# Editing a nanobody against a Pedobacter GxxExxY protein

The target is a GxxExxY protein from an unclassified Pedobacter, possibly a single domain of it.

Target sequence: MVLINIEMKIHRHLGKNLNAGLYKHAFEAELSDKAISFVANKQYDVNYNGVILNYKFHVDFLVEDDVLVIVKSSRQTLDAIETSVYQKLVTPKPKTVLIINFYEDLLQFKKIIIND

Starting nanobody, numbered sequentially along the chain: QVQLQESGGGLVQAGGSLKLSCTASGLVDSLVMMGWFRQIARKKREFVASITTFDNVTNYLDSVKGRFIISRDDAKNTLYLQMNSLKPEDTAVYYCAASNEYSNPEDPSKYSYWGQGTQVTVSS

Predicted structure:
């Protein structure tokens, strides 16, 4: 998957445990260079039991209207980050969520396929 | 949810070869890492080999490098382990493992899905 390879490249060049904003800006630059369409800081409605709440959930990127990308550089586990994302409550639901954490020496990421 | 099924184990003489297969079914598109582990009775599960699904980067236990080859067939959702120049110390139950999380490939706690194992016995 080209997005994972981009994040691996960024991790290789910048190293670990820098400010998450730096990795986000690098990701934007790589997407633009490859002419991959994206929306930064994407807002989503939250659906709770069929009701759209008066609350907006924000995610770092929506890439090609298909993949939510969440960029972290923190001590949180991938499972803790996943729990905080509310991807099952978001409307419209994305097909794929990619969580990337730049905190450790080895790039850590988790791929989630959302299929009701 | 992913199901893993191993096959190809058996009895072989030292110096021989076996090819293990592991077929994945279910939400297989979520997988980012697959691997093989082995376990001898009364010992901890040992990493053998891993492969990433997104760029096919491989990693091997030092003692099997050059003898074992991990590979994938995406069309069949099948992971392989070609085991050559087998030694009696390779005797173990071999487990297929997979994860939708990429992290330390040698750490069994990082793999969410496991097969039931297949016995490989190498006679001297």
């Amino acid at each position: 998957m080209v997005l994972i390879n981009i994040e691996m490249k960024i991790h290789r060049h910048l190293g670990k445990n820098l400010n998450a904003g730096l990795y986000k800006h690098a990701f934007e630059a790589e997407l633009s260079d490859k002419a991959i369409s994206f929306v930064a800081n994407k807002q989503y409605d939250v659906n709770y039991n069929g009701v759209i709440l008066n609350y907006k959930f924000h995610v770092d990127f929506l890439v090609e209207d298909d993949v939510l990308v969440i960029v972290k550089s923190s001590r949180q586990t991938l499972d803790a980050i996943e729990t905080s994302v509310y991807q099952k409550l978001v409307t419209p639901k994305p097909k794929t969520v990619l969580i990337i954490n730049f905190y450790e020496d080895l790039l850590q990421f988790k791929k989630i396929i959302i299929n009701d | 949810q992913v199901q893993l099924q191993e096959s190809g184990g058996g009895l072989v003489q030292a110096g021989g070869s076996l090819k293990l297969s592991c077929t994945a079914s279910g939400l297989v598109d979520s997988l980012v890492m697959m691997g093989w582990f082995r376990q001898i009775a009364r010992k901890k599960r040992e990493f053998v080999a891993s492969i990433t699904t997104f760029d096919n980067v491989t990693n091997y236990l030092d003692s099997v490098k050059g003898r074992f080859i991990i590979s994938r067939d995406d069309a069949k959702n099948t992971l392989y382990l070609q085991m050559n120049s087998l030694k009696p110390e390779d005797t173990a139950v071999y487990y297929c493992a997979a994860s939708n999380e990429y992290s330390n490939p040698e750490d069994p706690s990082k793999y969410s899905y496991w097969g039931q194992g297949t016995q490989v016995t190498v006679s001297s």

All structures and outcomes here are predictions from a structural model, unverified by experiment.

1. The first edit was S30W, in the binder's CDR1, where serine rested against target I113. Predicted affinity decreased relative to the starting sequence. The model could no longer place the binder reliably, perhaps because the large indole ring had too little room.

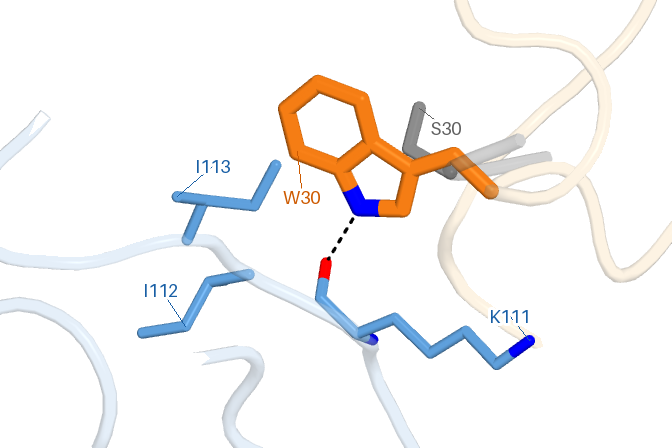
S30W near target K111, I112 and I113, with the old side chain in gray, the new one in orange and target residues in blue. Here and below, any dashes link polar atoms that lie close in one sampled model; the discussion ignores those that don't recur across predictions.

2. N104Y changed a CDR3 asparagine that only grazed target L106. The variant showed improved predicted binding and became the parent sequence. Y104 packed on L106 and hydrogen-bonded to target E104, while binder S103 gained a hydrogen bond to target Q108. Tyrosine probably suited this loop by offering a ring to the leucine and a hydroxyl to the glutamate.

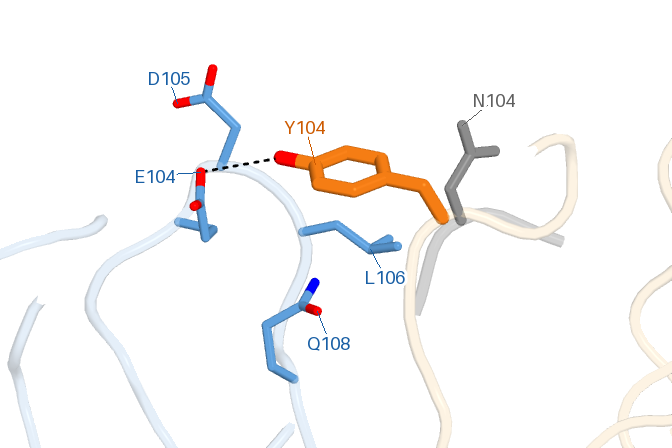
N104Y near target E104, D105, L106 and Q108.

3. N100Q, Y104I and P105F came together in CDR3. N100 lay against target K110 and bonded to the K111 backbone through both its backbone and its side chain. Y104 held target E104 and L106, while P105 had no lasting contact. The predicted change in binding was a large decrease. Q100 lost the side-chain bond, I104 only brushed L106, and F105 found no partner. The lost hydrogen bonds may explain this, though no edit was isolated.

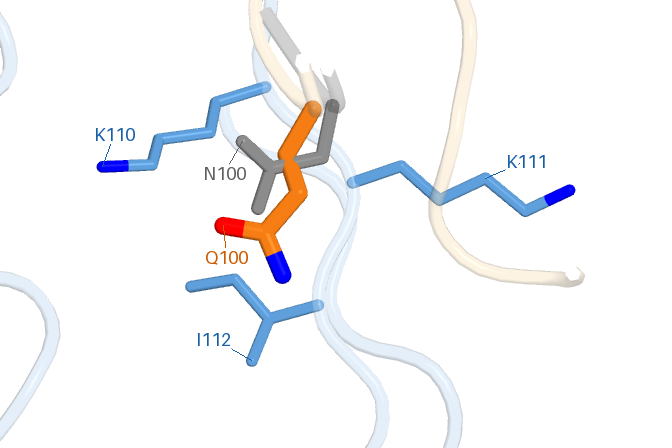
N100Q near target K110, K111 and I112.

4. V57G removed a CDR2 side chain that made no consistent contact with the target. Computed affinity was roughly maintained, and the parent sequence stayed. Glycine made no steady contact either, so this position probably contributed little.

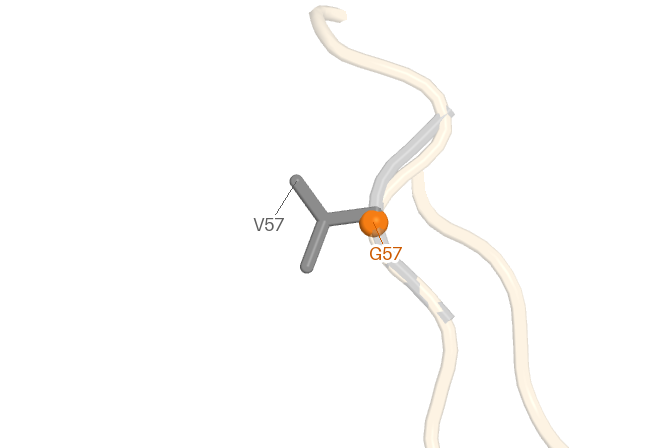
V57G, with no target residue close enough to be drawn.

5. F54Y added a hydroxyl to the CDR2 ring that sat on target I4, M8 and F109. The variant showed reduced binding in the model. Y54 kept those partners and also reached target M1, so the contacts alone did not explain the decline. A polar hydroxyl may have been unwelcome on this hydrophobic patch.

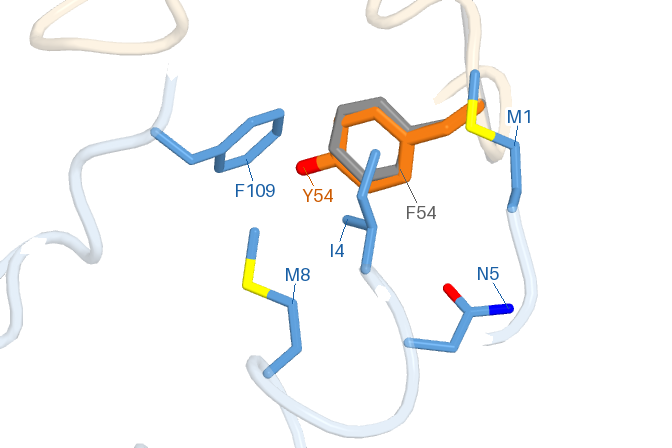
F54Y near target M1, I4, N5, M8 and F109.

6. V32Q replaced a CDR1 valine that packed against target F109 and K111. The predicted result was a large loss of binding. No dependable binding arrangement emerged, suggesting that a longer, polar side chain fitted poorly where the compact valine had been.

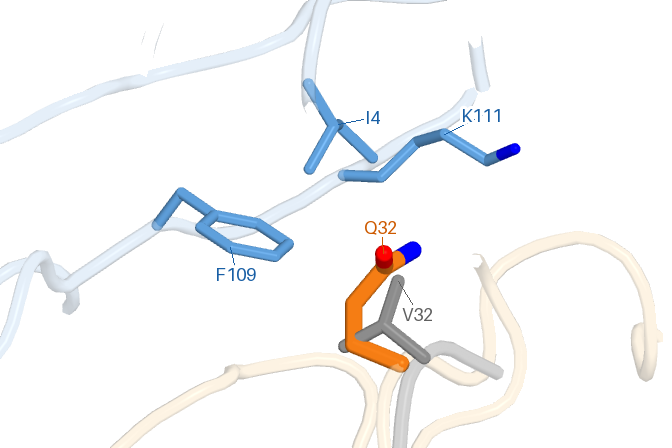
V32Q near target I4, F109 and K111.

7. E101V, Y102H and Y104D were combined in CDR3. E101 touched target L78, close to the like-charged D79. Y102 packed on target M8, L106 and F109 and paired with the F109 backbone, and Y104 held target E104 and L106. Predicted affinity increased, and all three edits entered the parent sequence. V101 packed on target D79 and K110. H102 gave up M8 but added a hydrogen bond to the target's L107 backbone, while D104 scarcely reached L106. Binder D29 gained target I113, though N100 lost its packing on K110 and S103 its bond to Q108. Charge relief at 101 and the new bond at 102 were plausible, unseparated causes.

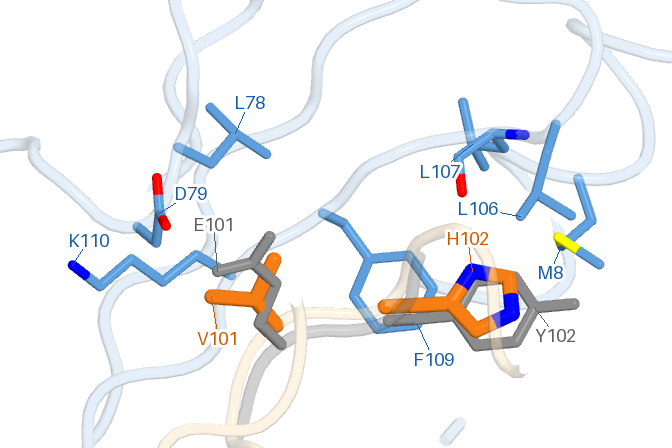
Y102H and E101V near target M8, L78, D79, L106, L107, F109 and K110.

8. N100K put a long, positive side chain in place of the asparagine bonded to the target's K111 backbone. The variant showed sharply reduced predicted binding. The model found no convincing complex. Lysine probably could not reproduce the short amide's bond, and target K110 and K111 may have repelled it.

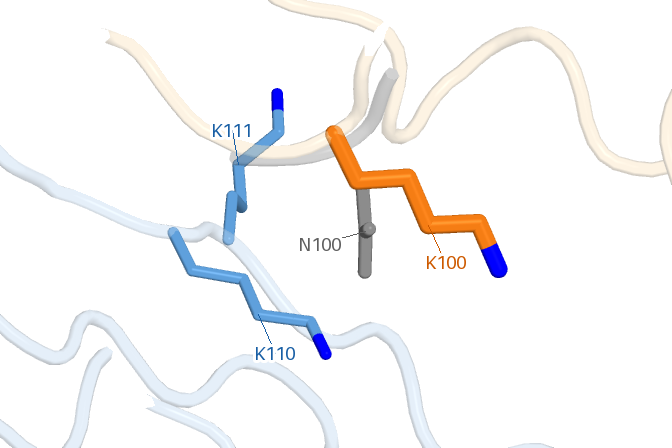
N100K near target K110 and K111.

9. N100W tried a bulky aromatic in place of the same asparagine and its bonds to target K111. The computed change in binding was a large decrease. Again the binder's placement was uncertain. Since tryptophan is uncharged, size and hydrogen-bond geometry seemed to matter here beyond any repulsion.

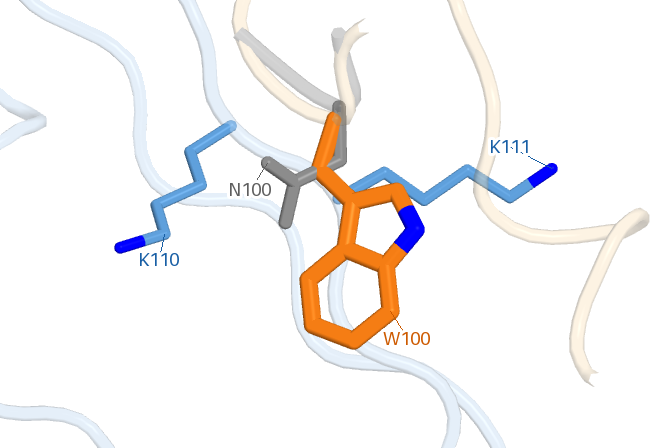
N100W near target K110 and K111.

10. V32A, N100D and H102Y altered the binder residues that touched, respectively, target F109 and K111, the K111 backbone, and L106, L107 and F109. Predicted affinity fell steeply. No reliable complex was modelled. Earlier parent sequences had accommodated Y102, so suspicion fell on alanine's reduced packing or aspartate's lack of a side-chain hydrogen-bond donor, without singling out either.

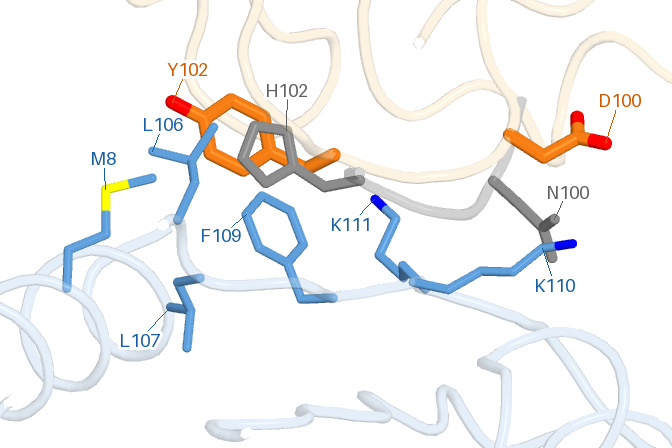
H102Y and N100D near target M8, L106, L107, F109, K110 and K111.

11. S103P changed a CDR3 serine that rested on target Q108. The variant showed much weaker predicted binding. P103 touched both L106 and Q108, but binder D29, V101 and H102 lost their packing on target I113, D79 and L106, respectively. Proline's rigid backbone may have shifted the loop and the binder's seating.

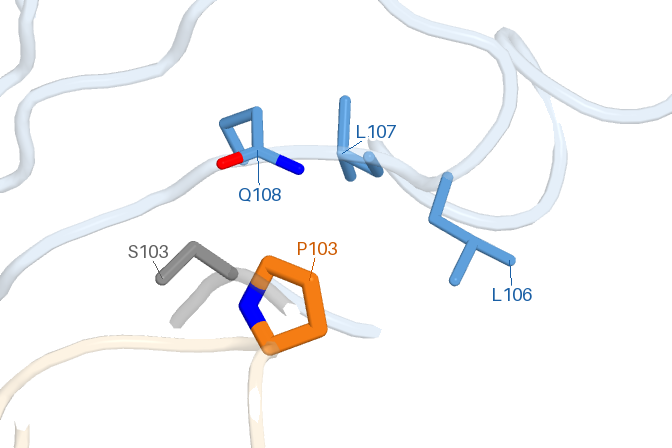
S103P near target L106, L107 and Q108.

12. F54Y was tried on the current parent sequence, where F54 touched target M1, I4, M8 and F109. This time the predicted change in binding was a large decrease. Y54 retained the other partners but lost M8. Both tyrosine trials suggested that the patch preferred a wholly nonpolar ring.

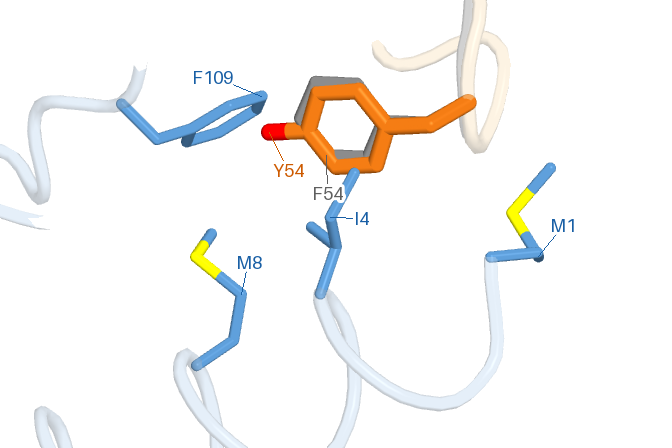
F54Y near target M1, I4, M8 and F109.

13. D104Y returned tyrosine to a position where aspartate only skimmed target L106. Predicted affinity increased, and the edit joined the parent sequence. Y104 packed on target E104 and L106 and hydrogen-bonded to E104, and binder S103 regained its bond to Q108. This echoed trial 2, and implied that the gain in trial 7 had come from V101, H102 or both, despite the aspartate.

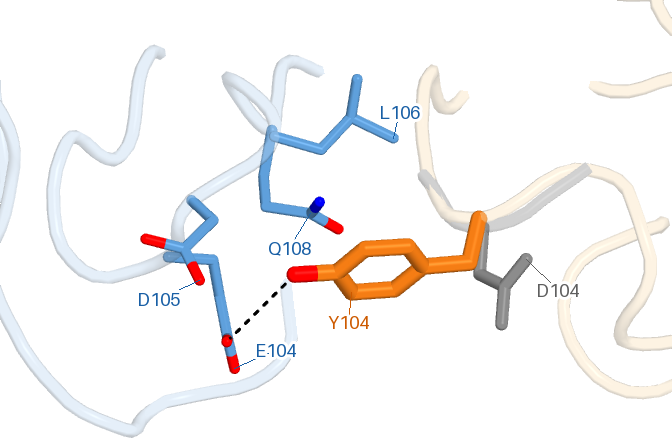
D104Y near target E104, D105, L106 and Q108.

14. F54E put a negative charge in place of the ring lying on target I4, M8 and F109. The variant showed greatly reduced binding in the model. It had no well-defined position on the target, probably because these nonpolar residues could not compensate a carboxylate for losing its water.

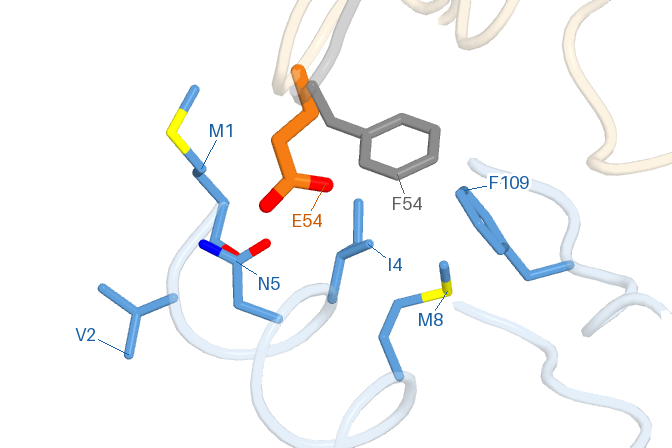
F54E, laid onto the earlier design's pose, near target M1, V2, I4, N5, M8 and F109.

15. L27Y and D29S in CDR1 accompanied F54I. L27 grazed target N115, D29 made a backbone hydrogen bond to K111 and packed on I113, and F54 covered I4, M8 and F109. The predicted outcome was a large drop in binding. Y27 packed on I113 and bonded to its backbone, but S29 lost I113 and I54 lost M8. Binder N100 also lost its side-chain bond, V101 its contact with D79, and Y104 its bond to target E104. These scattered losses apparently outweighed the new contacts.

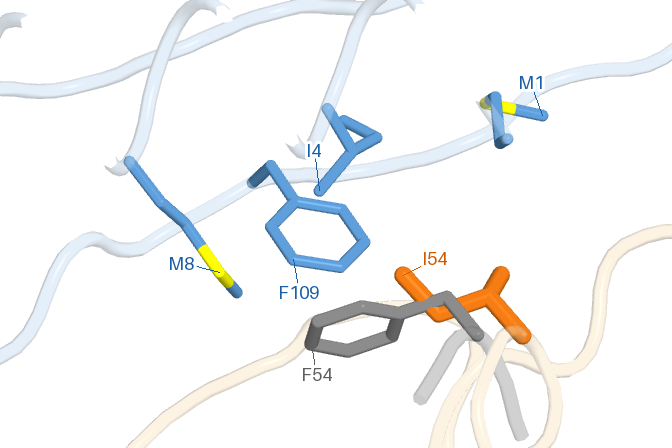
F54I near target M1, I4, M8 and F109.

16. H102L replaced the histidine that packed on target L106 and F109 and bonded to the L107 and F109 backbones. Computed affinity decreased greatly. L102 kept only its interactions with F109, and binder V101 lost target D79. Leucine has neither a flat ring nor a polar side-chain group, which probably cost it the hold on L106 and L107.

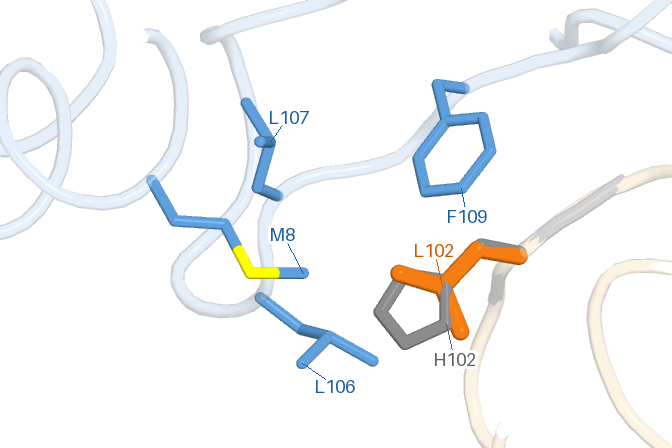
H102L near target M8, L106, L107 and F109.

17. S103Y enlarged the serine that now hydrogen-bonded to target Q108. The variant showed reduced predicted binding. Y103 merely packed on Q108, and binder Y104 traded its bond to target E104 for one to the L106 backbone. The extra bulk may have nudged its neighbor out of place.

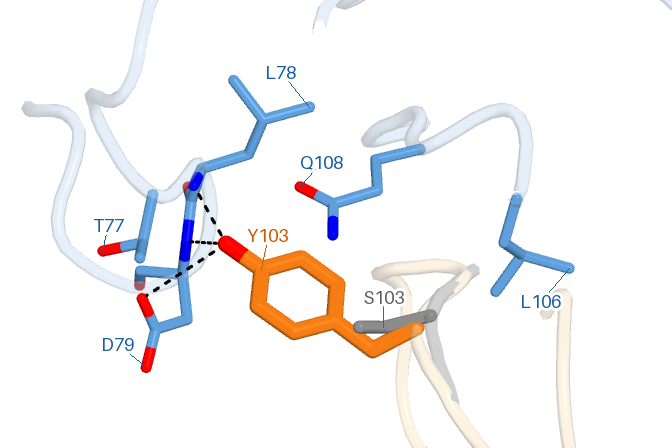
S103Y near target T77, L78, D79, L106 and Q108.

18. S30P, S103L and Y104L came together. S30 lightly touched target K111 and I113, S103 bonded to Q108, and Y104 held target E104 and L106. The predicted change in binding was a large decrease. The model could not settle on a complex. The leucines removed hydrogen-bonding hydroxyls and proline may have strained CDR1, but their effects could not be separated.

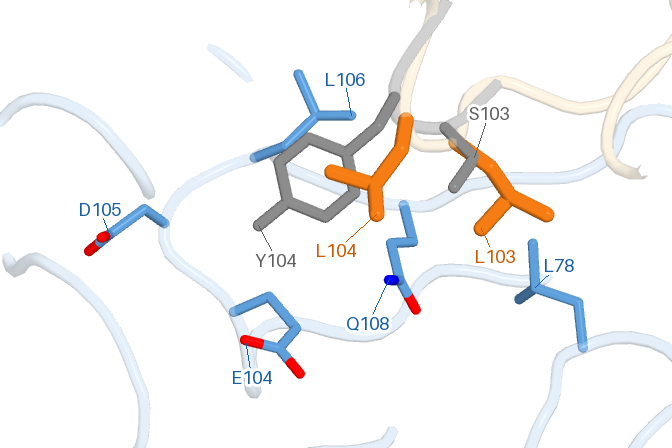
Y104L and S103L near target L78, E104, D105, L106 and Q108.

19. F54I alone replaced the ring on target I4, M8 and F109 with a branched aliphatic side chain. Predicted affinity decreased relative to the parent sequence. I54 touched all those residues and M1 too, so the contacts did not account for the result. A flat ring may simply have fitted more closely.

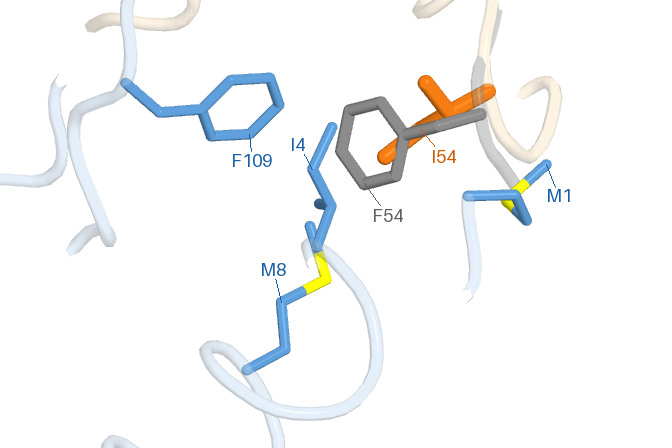
F54I near target M1, I4, M8 and F109.

The best design overall came from trial 13 and differed from the start by E101V, Y102H and N104Y. Its predicted binding was far better than the starting nanobody's, with a confidently modelled interface.

Final sequence: QVQLQESGGGLVQAGGSLKLSCTASGLVDSLVMMGWFRQIARKKREFVASITTFDNVTNYLDSVKGRFIISRDDAKNTLYLQMNSLKPEDTAVYYCAASNVHSYPEDPSKYSYWGQGTQVTVSS

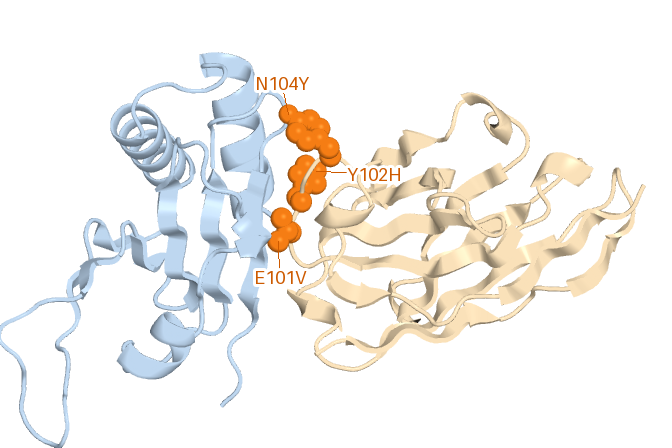
The final complex, with the target in pale blue, the binder in pale orange and side chains that differ from the start as orange spheres.

So what did this target want? The predictions favored a CDR3 that paired with the target's strand, backbone to backbone, through binder N100 at K111 and H102 at F109. Position 100 favored asparagine, whose short amide also bonded to the K111 backbone. Valine at 101, beside target D79, and histidine at 102, reaching the L107 backbone, were favored as a pair. A small serine at 103 met target Q108, and tyrosine at 104, the best-supported single gain, engaged target E104 and L106.

Outside CDR3, the predictions favored phenylalanine at 54 on the target's I4, M8 and F109 patch, and a compact valine at 32 against F109 and K111, with binder D29 contacting K111 and I113. They argued against polarity at 32 or 54, bulk at 30, 100 or 103, proline at 103, leucine at 102, and probably negative charge beside target D79 or E104. Touching more target residues was no advantage when the side chain's shape or chemistry did not fit.